User: The target is a YqcC family protein from Salinimonas, possibly just one domain of it: MLYCAANYHQTIFCVPDKAFIQNQLTKIEQYLKQENLWSAKVPSDAAMSSATPFAADAMPFEQWLQFIYIPKMRDYLAQNDWVPDNMQVAPMAHEVFASNHLTLTHLLMTLDNLSRAKND

The starting design is a 71-residue minibinder: MPLSPEERKEILERLKKAKDFDELVRLVRSLSPETQREVLEEAERESKEGKIKRYFYKFLKALMKEIRRRQ

The two are predicted to dock like this:
Amino acid sequence: MLYCAANYHQTIFCVPDKAFIQNQLTKIEQYLKQENLWSAKVPSDAAMSSATPFAADAMPFEQWLQFIYIPKMRDYLAQNDWVPDNMQVAPMAHEVFASNHLTLTHLLMTLDNLSRAKND
Amino acid sequence: MPLSPEERKEILERLKKAKDFDELVRLVRSLSPETQREVLEEAERESKEGKIKRYFYKFLKALMKEIRRRQ
Repeated sequence: MLYCAANYHQTIFCVPDKAFIQNQLTKIEQYLKQENLWSAKVPSDAAMSSATPFAADAMPFEQWLQFIYIPKMRDYLAQNDWVPDNMQVAPMAHEVFASNHLTLTHLLMTLDNLSRAKND
Repeated sequence: MPLSPEERKEILERLKKAKDFDELVRLVRSLSPETQREVLEEAERESKEGKIKRYFYKFLKALMKEIRRRQ
């Protein structure tokens, strides 16, 4: 995927960087707000401490995105130049939403695709 | 008109590399229903060969179904 460096020959070269990843996180946040999936109420401490993948036993998936995924990614990017390895969040979005919110699933897929696979 | 194998793979590559969802939807809408089916079959083959994730094939299938429903 090409990330933005324009030249006068109309060839645009874009390379993924931290700013692109942060912008993708902002787009996910904006989508959750626009689609009324953004919660004003913070999950309980117990829910926030769930050991289950995606906290599936304790909160809806969209709240996991809001309260765990986005803050964790932003914190990670504050200390690193790239995304964590082995991100596979988009499959869960498809399982939860199926054909609903395909925009959200695609945003998550874009970030997953920047992640190195476990067997890299 | 049936696509060549090369044309199917090129279209699938464009779909995999779409910069955002709006571009992805525009690309899919530009394809005839027959072309969408041929590209989806190519995605299924690549999924079985391990060249793309099974999930991506399922996502494309859901997207193309939704776009055809709305047209």

Which site on the target is in question?

Advisor: It is a mostly helical surface that includes A90, P91, H94, L102, T103, T105, H106 and M109. F20 and the loop residues M1, Q88 and S99 also belong to it. All structures and binding effects here are computed predictions, and none is a measurement. The starting design, which cannot be placed on the target with confidence, is the first working design against which mutants are compared.

User: What does L63A do to the binder?

Advisor: L63 sits in helix 4 and has no contacts that can be assigned yet. The mutant ranks worse and is dropped. Its placement is also uncertain, so the interface offers no explanation.

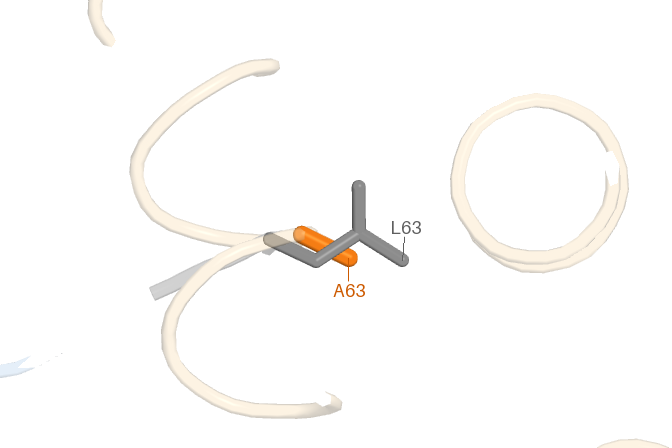
Close-up of L63A, with the old side chain gray and the new one orange; target residues, blue in these views, are too distant to appear here. In every panel, a dashed line is a polar contact in that particular model; the text goes by what most predictions agree on, which may be fewer bonds.

User: And D20F?

Advisor: The binder's D20 is a loop residue, likewise without known partners. Predicted binding is reduced, so the aspartate stays. With neither version reliably docked, the cause is unclear.

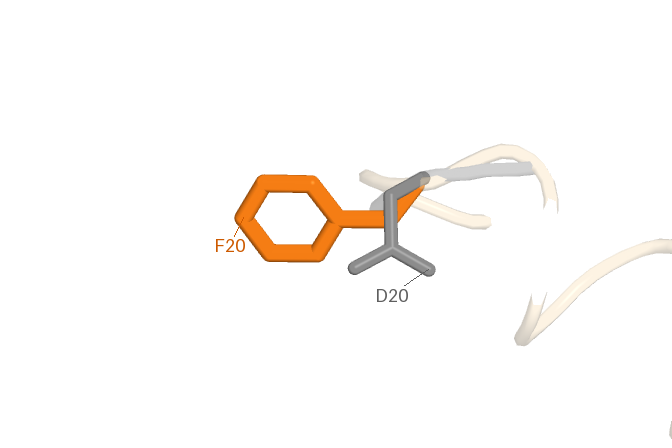
Close-up of D20F, with no target residue near enough to draw.

User: What about a larger aromatic ring, with Y55W?

Advisor: Y55 is in helix 4, and its contacts are still undefined. Predicted binding is essentially unchanged, and the tyrosine is kept. The binder still has no settled position, so this says little about what the target prefers here.

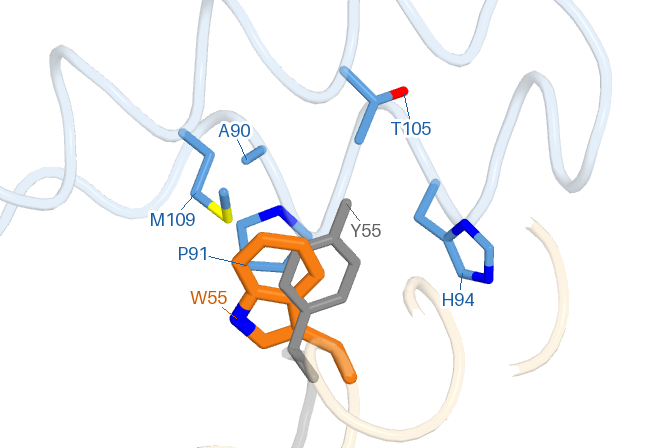
Close-up of Y55W with target residues A90, P91, H94, T105 and M109.

User: How does F59W fare?

Advisor: F59, a turn further along helix 4, has no assignable contacts either. This mutant ranks far better and becomes the working design. The binder now docks with confidence, with W59 lying against the target's L102, T105, H106 and M109 and hydrogen bonding to the backbone of L102. Tryptophan probably suits this spot because it combines a broad nonpolar face with a ring NH that can donate to a backbone carbonyl.

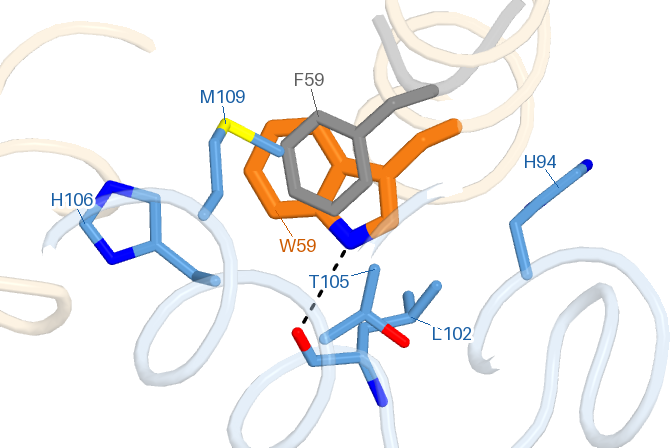
Close-up of F59W with target residues H94, L102, T105, H106 and M109.

User: What happens with F21T?

Advisor: F21, in helix 2, rests against the target's L102, T103 and H106. The mutation is computed to be strongly favorable and joins W59 in the working design. T21 gives up L102, keeps T103 and H106, and adds a hydrogen bond to H106. Elsewhere, the binder's A62 comes to touch L102, while its K58 loses its hold on H94. A small side chain with a hydroxyl may match this polar threonine and histidine pair better than a bulky ring does.

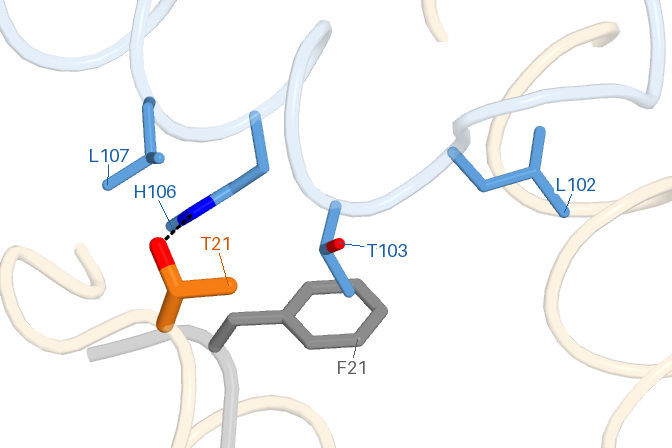
Close-up of F21T with target residues L102, T103, H106 and L107.

User: Does V28I make a difference?

Advisor: V28 is also in helix 2 but makes no lasting contact with the target. The mutant ranks about the same, and valine remains. Isoleucine makes no steady contact either, so its extra carbon apparently adds nothing to the interface.

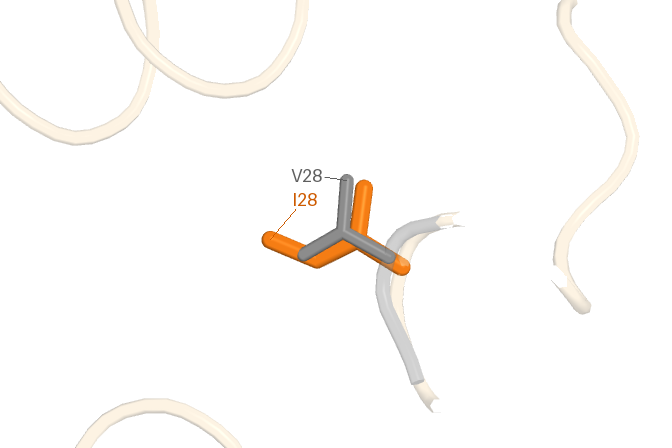
Close-up of V28I, with no target residue within drawing range.

User: How about F56L?

Advisor: F56, in helix 4, leans on the target's M109. Predicted binding is greatly reduced, and the mutation is discarded. The binder can no longer be placed reliably. Aromatic rings often pair well with methionine, and leucine, though nonpolar, may lack the necessary reach or flat face.

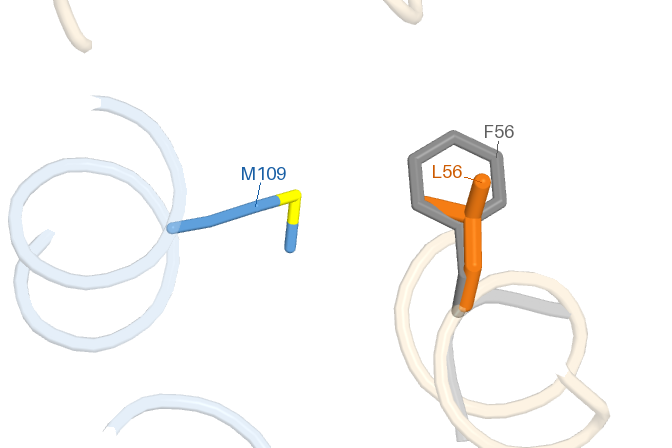
Close-up of F56L with target residue M109.

User: What does T21Q do?

Advisor: T21 touches the target's T103 and H106 and hydrogen bonds to the latter. Glutamine here ranks far worse, so threonine stays. The docking becomes uncertain. Glutamine can form hydrogen bonds too, but its longer, more flexible chain may put the polar group in the wrong place.

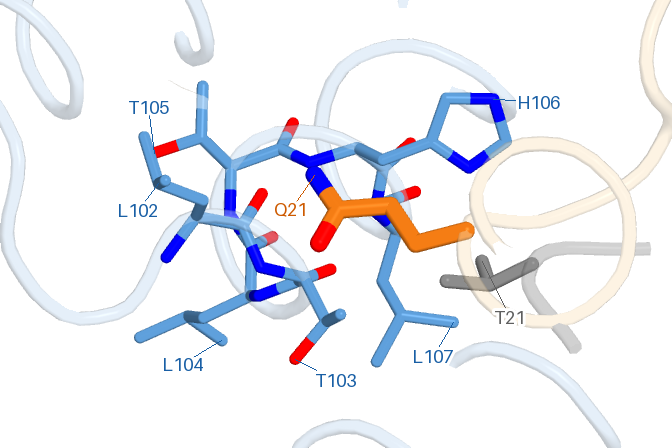
Close-up of T21Q with target residues L102 through L107.

User: And K53W?

Advisor: K53 is a loop residue that only grazes the target's Q88. The mutation is computed to be strongly unfavorable and is not kept. No dependable docking remains. The loss of so faint a contact hardly explains that, though a large ring may be hard to accommodate at this polar edge.

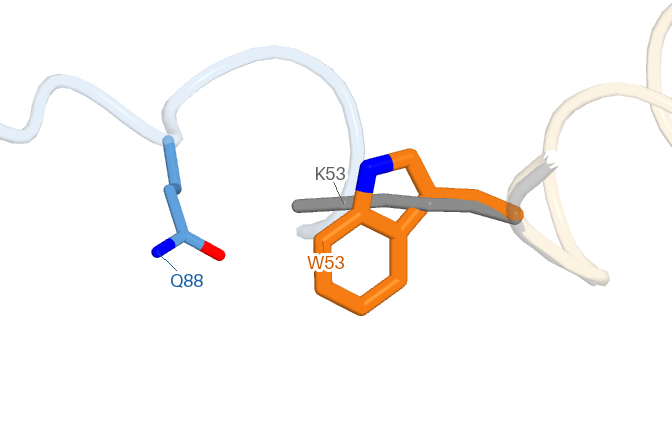
Close-up of K53W with target residue Q88.

User: What if T21M and Y55D are made together?

Advisor: T21 has its hydrogen bond to the target's H106 and its contact with T103, while Y55 now covers A90, P91, H94 and M109. The double mutant ranks far worse, and both mutations are dropped. Its position on the target is uncertain. Methionine removes the hydroxyl, and aspartate puts a charge against a largely nonpolar patch. Either could be responsible.

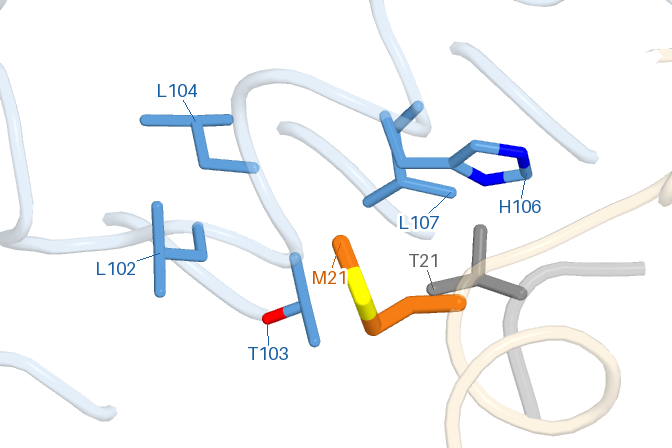
Close-up of T21M with target residues L102, T103, L104, H106 and L107.

User: How do K58L and A62I fare as a pair?

Advisor: Both positions are in helix 4, where K58 brushes the target's H94 and A62 sits against S99 and L102. Predicted binding is sharply reduced, leaving the working design as it is. The mutant has no trustworthy placement. Isoleucine might crowd a spot where alanine fits closely, but its effect cannot be separated from that of losing the lysine.

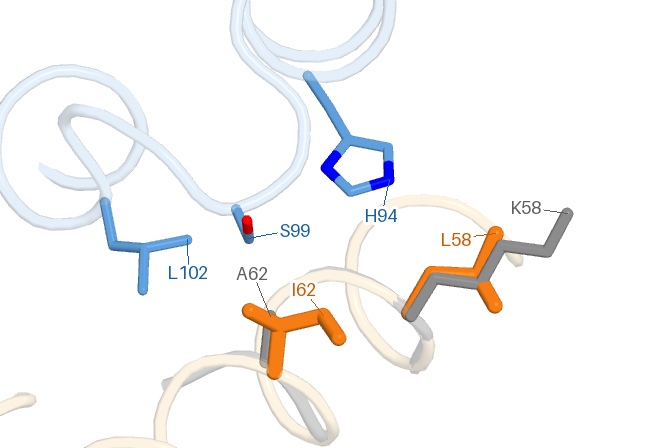
Close-up of A62I and K58L with target residues H94, S99 and L102.

User: What about T21S with Y55V?

Advisor: Again, T21 meets the target's T103 and H106, and Y55 spans A90, P91, H94 and M109. This combination is computed to be highly unfavorable and is set aside. The binder loses its defined position. Serine keeps a hydroxyl but lacks threonine's methyl group, and valine is much shorter than tyrosine. Lost contact surface is a plausible cause, at either position or both.

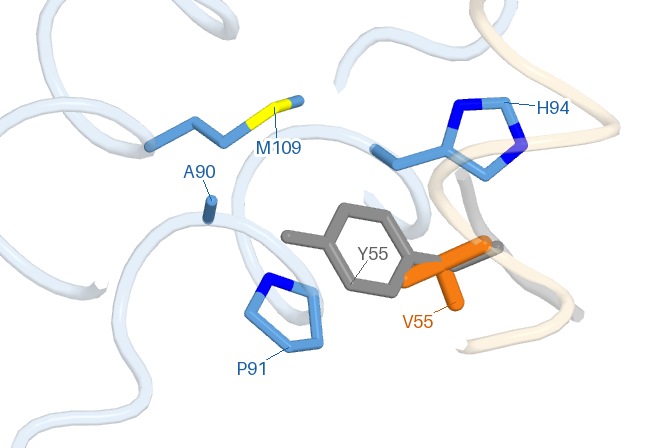
Close-up of Y55V with target residues A90, P91, H94 and M109.

User: What does F56S do?

Advisor: It replaces the ring that lies on the target's M109 with a small polar group. The mutant ranks far worse, so F56 is retained. As with leucine, the docking is no longer reliable. Since a nonpolar and a polar replacement give the same result, the ring's size and shape probably matter.

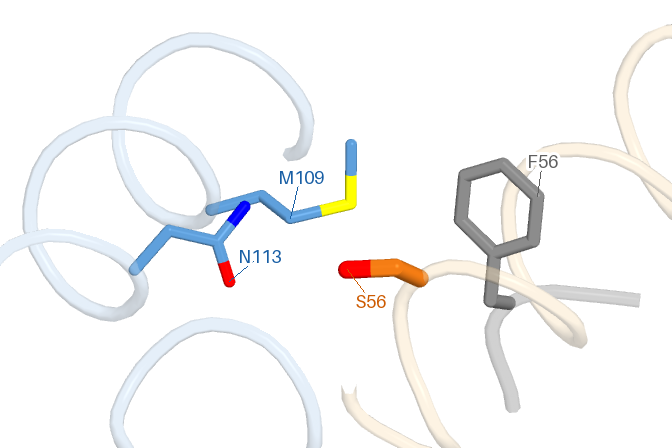
Close-up of F56S with target residues M109 and N113.

User: And K19E together with K53Q?

Advisor: Both are binder loop residues, with K19 against the target's F20 and K53 just skimming Q88. Predicted binding is improved, and both mutations enter the working design. E19 keeps F20 and also reaches M1, while Q53 hydrogen bonds to Q88. In helix 4, K58 and W59 now both lie against H94. The new hydrogen bond, the wider contact or the lower positive charge could each help, and neither mutation can be credited alone.

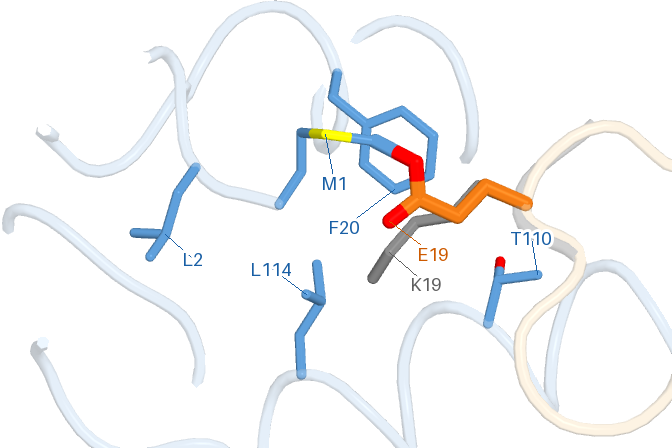
Close-up of K19E with target residues M1, L2, F20, T110 and L114.

User: How does W59H compare?

Advisor: W59 now contacts the target's H94, L102, T105, H106 and M109, and hydrogen bonds to the L102 backbone. Histidine is computed to be very unfavorable, so tryptophan stays. The mutant cannot be docked with confidence. Histidine also offers a ring NH, but its smaller, more polar ring probably cannot fill the space and reach the backbone in the same way.

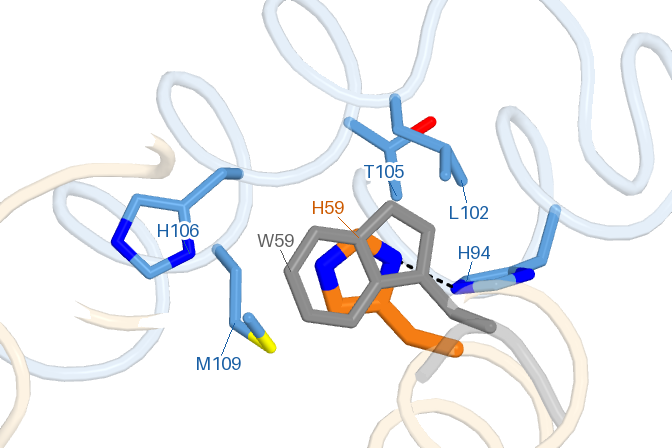
Close-up of W59H with target residues H94, L102, T105, H106 and M109.

User: What happens with A18D?

Advisor: A18, in a loop, hydrogen bonds through its backbone to the target's H106. The mutant ranks worse, and alanine is kept. D18 makes the same backbone bond, so the contacts do not account for the difference. An acidic group next to the binder's E19 and D20 might strain the loop, but that is a guess.

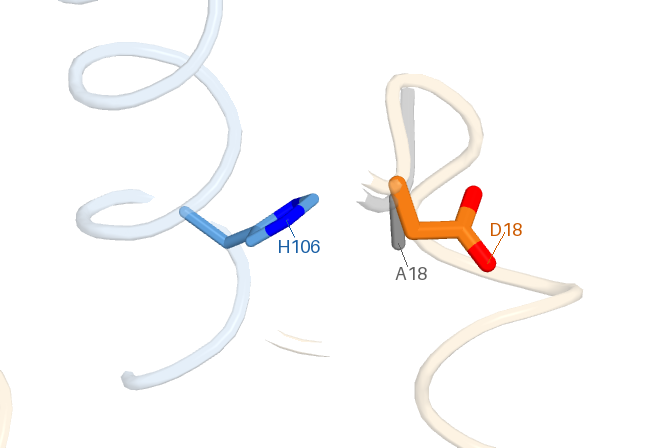
Close-up of A18D with target residue H106.

User: What about W59E?

Advisor: This puts an acid in place of the ring that bonds to the target's L102 backbone and touches H94, L102, T105, H106 and M109. Predicted binding is heavily reduced, and the mutation is rejected. No clear placement survives. Charged glutamate cannot donate to a carbonyl and is probably costly to bury between leucine and methionine.

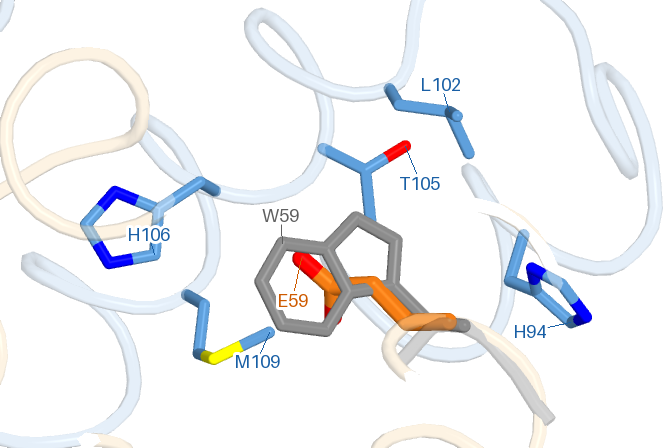
Close-up of W59E with target residues H94, L102, T105, H106 and M109.

User: And W59F, which restores the starting residue?

Advisor: It exchanges that same tryptophan, with its backbone bond and its spread from H94 to M109, for a single nonpolar ring. The mutant ranks far worse, so W59 remains. F59 still touches the target's L102, T105, H106 and M109, but the H94 contact and the hydrogen bond are gone, and the binder's T21 no longer sits snugly against H106. Together with histidine and glutamate, this suggests that the position needs both tryptophan's size and its NH.

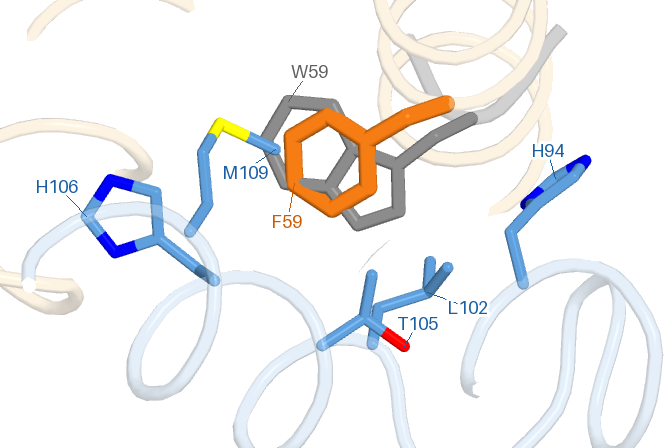
Close-up of W59F with target residues H94, L102, T105, H106 and M109.

User: Which design comes out best overall?

Advisor: The one carrying K19E, F21T, K53Q and F59W, which ranks far better than the start and has a confidently predicted interface: MPLSPEERKEILERLKKAEDTDELVRLVRSLSPETQREVLEEAERESKEGKIQRYFYKWLKALMKEIRRRQ

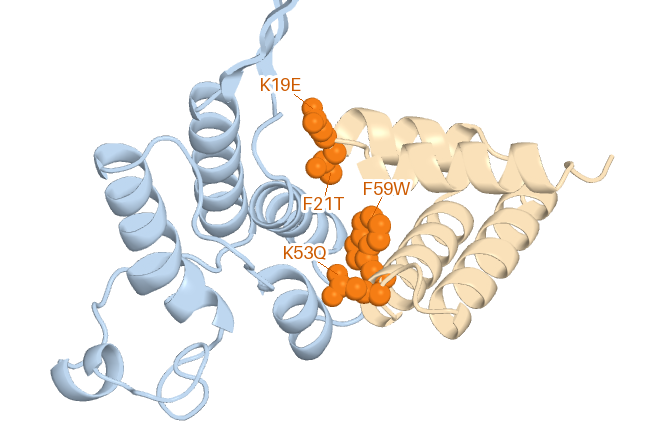
The whole final complex, with the target pale blue, the binder pale orange and the side chains that differ from the start as orange spheres.

User: What does this target want from a binder?

Advisor: The predictions favor an aromatic face on binder helix 4. At its center is tryptophan at 59, set among the target's H94, L102, T105, H106 and M109 and hydrogen bonded to the L102 backbone. Phenylalanine at 56 meets M109, and tyrosine at 55 covers A90, P91, H94 and M109, though the evidence for needing a ring at 55 comes only from double mutants. Alongside them, the binder's K58 touches H94, and its A62 and L63 touch L102.

The target's H106 is the other focus. It hydrogen bonds to a compact threonine at binder position 21 and to the backbone of A18, with the binder's L24 resting against it. At the edges, the predictions favor E19 and Q53 as a pair, the first beside the target's M1 and F20 and the second bonded to Q88.

They disfavor smaller or charged residues at 59, leucine or serine at 56, long or bulky side chains at 21, tryptophan at 53 and aspartate at 18. The pairing of leucine at 58 with isoleucine at 62 is also predicted to be one to avoid.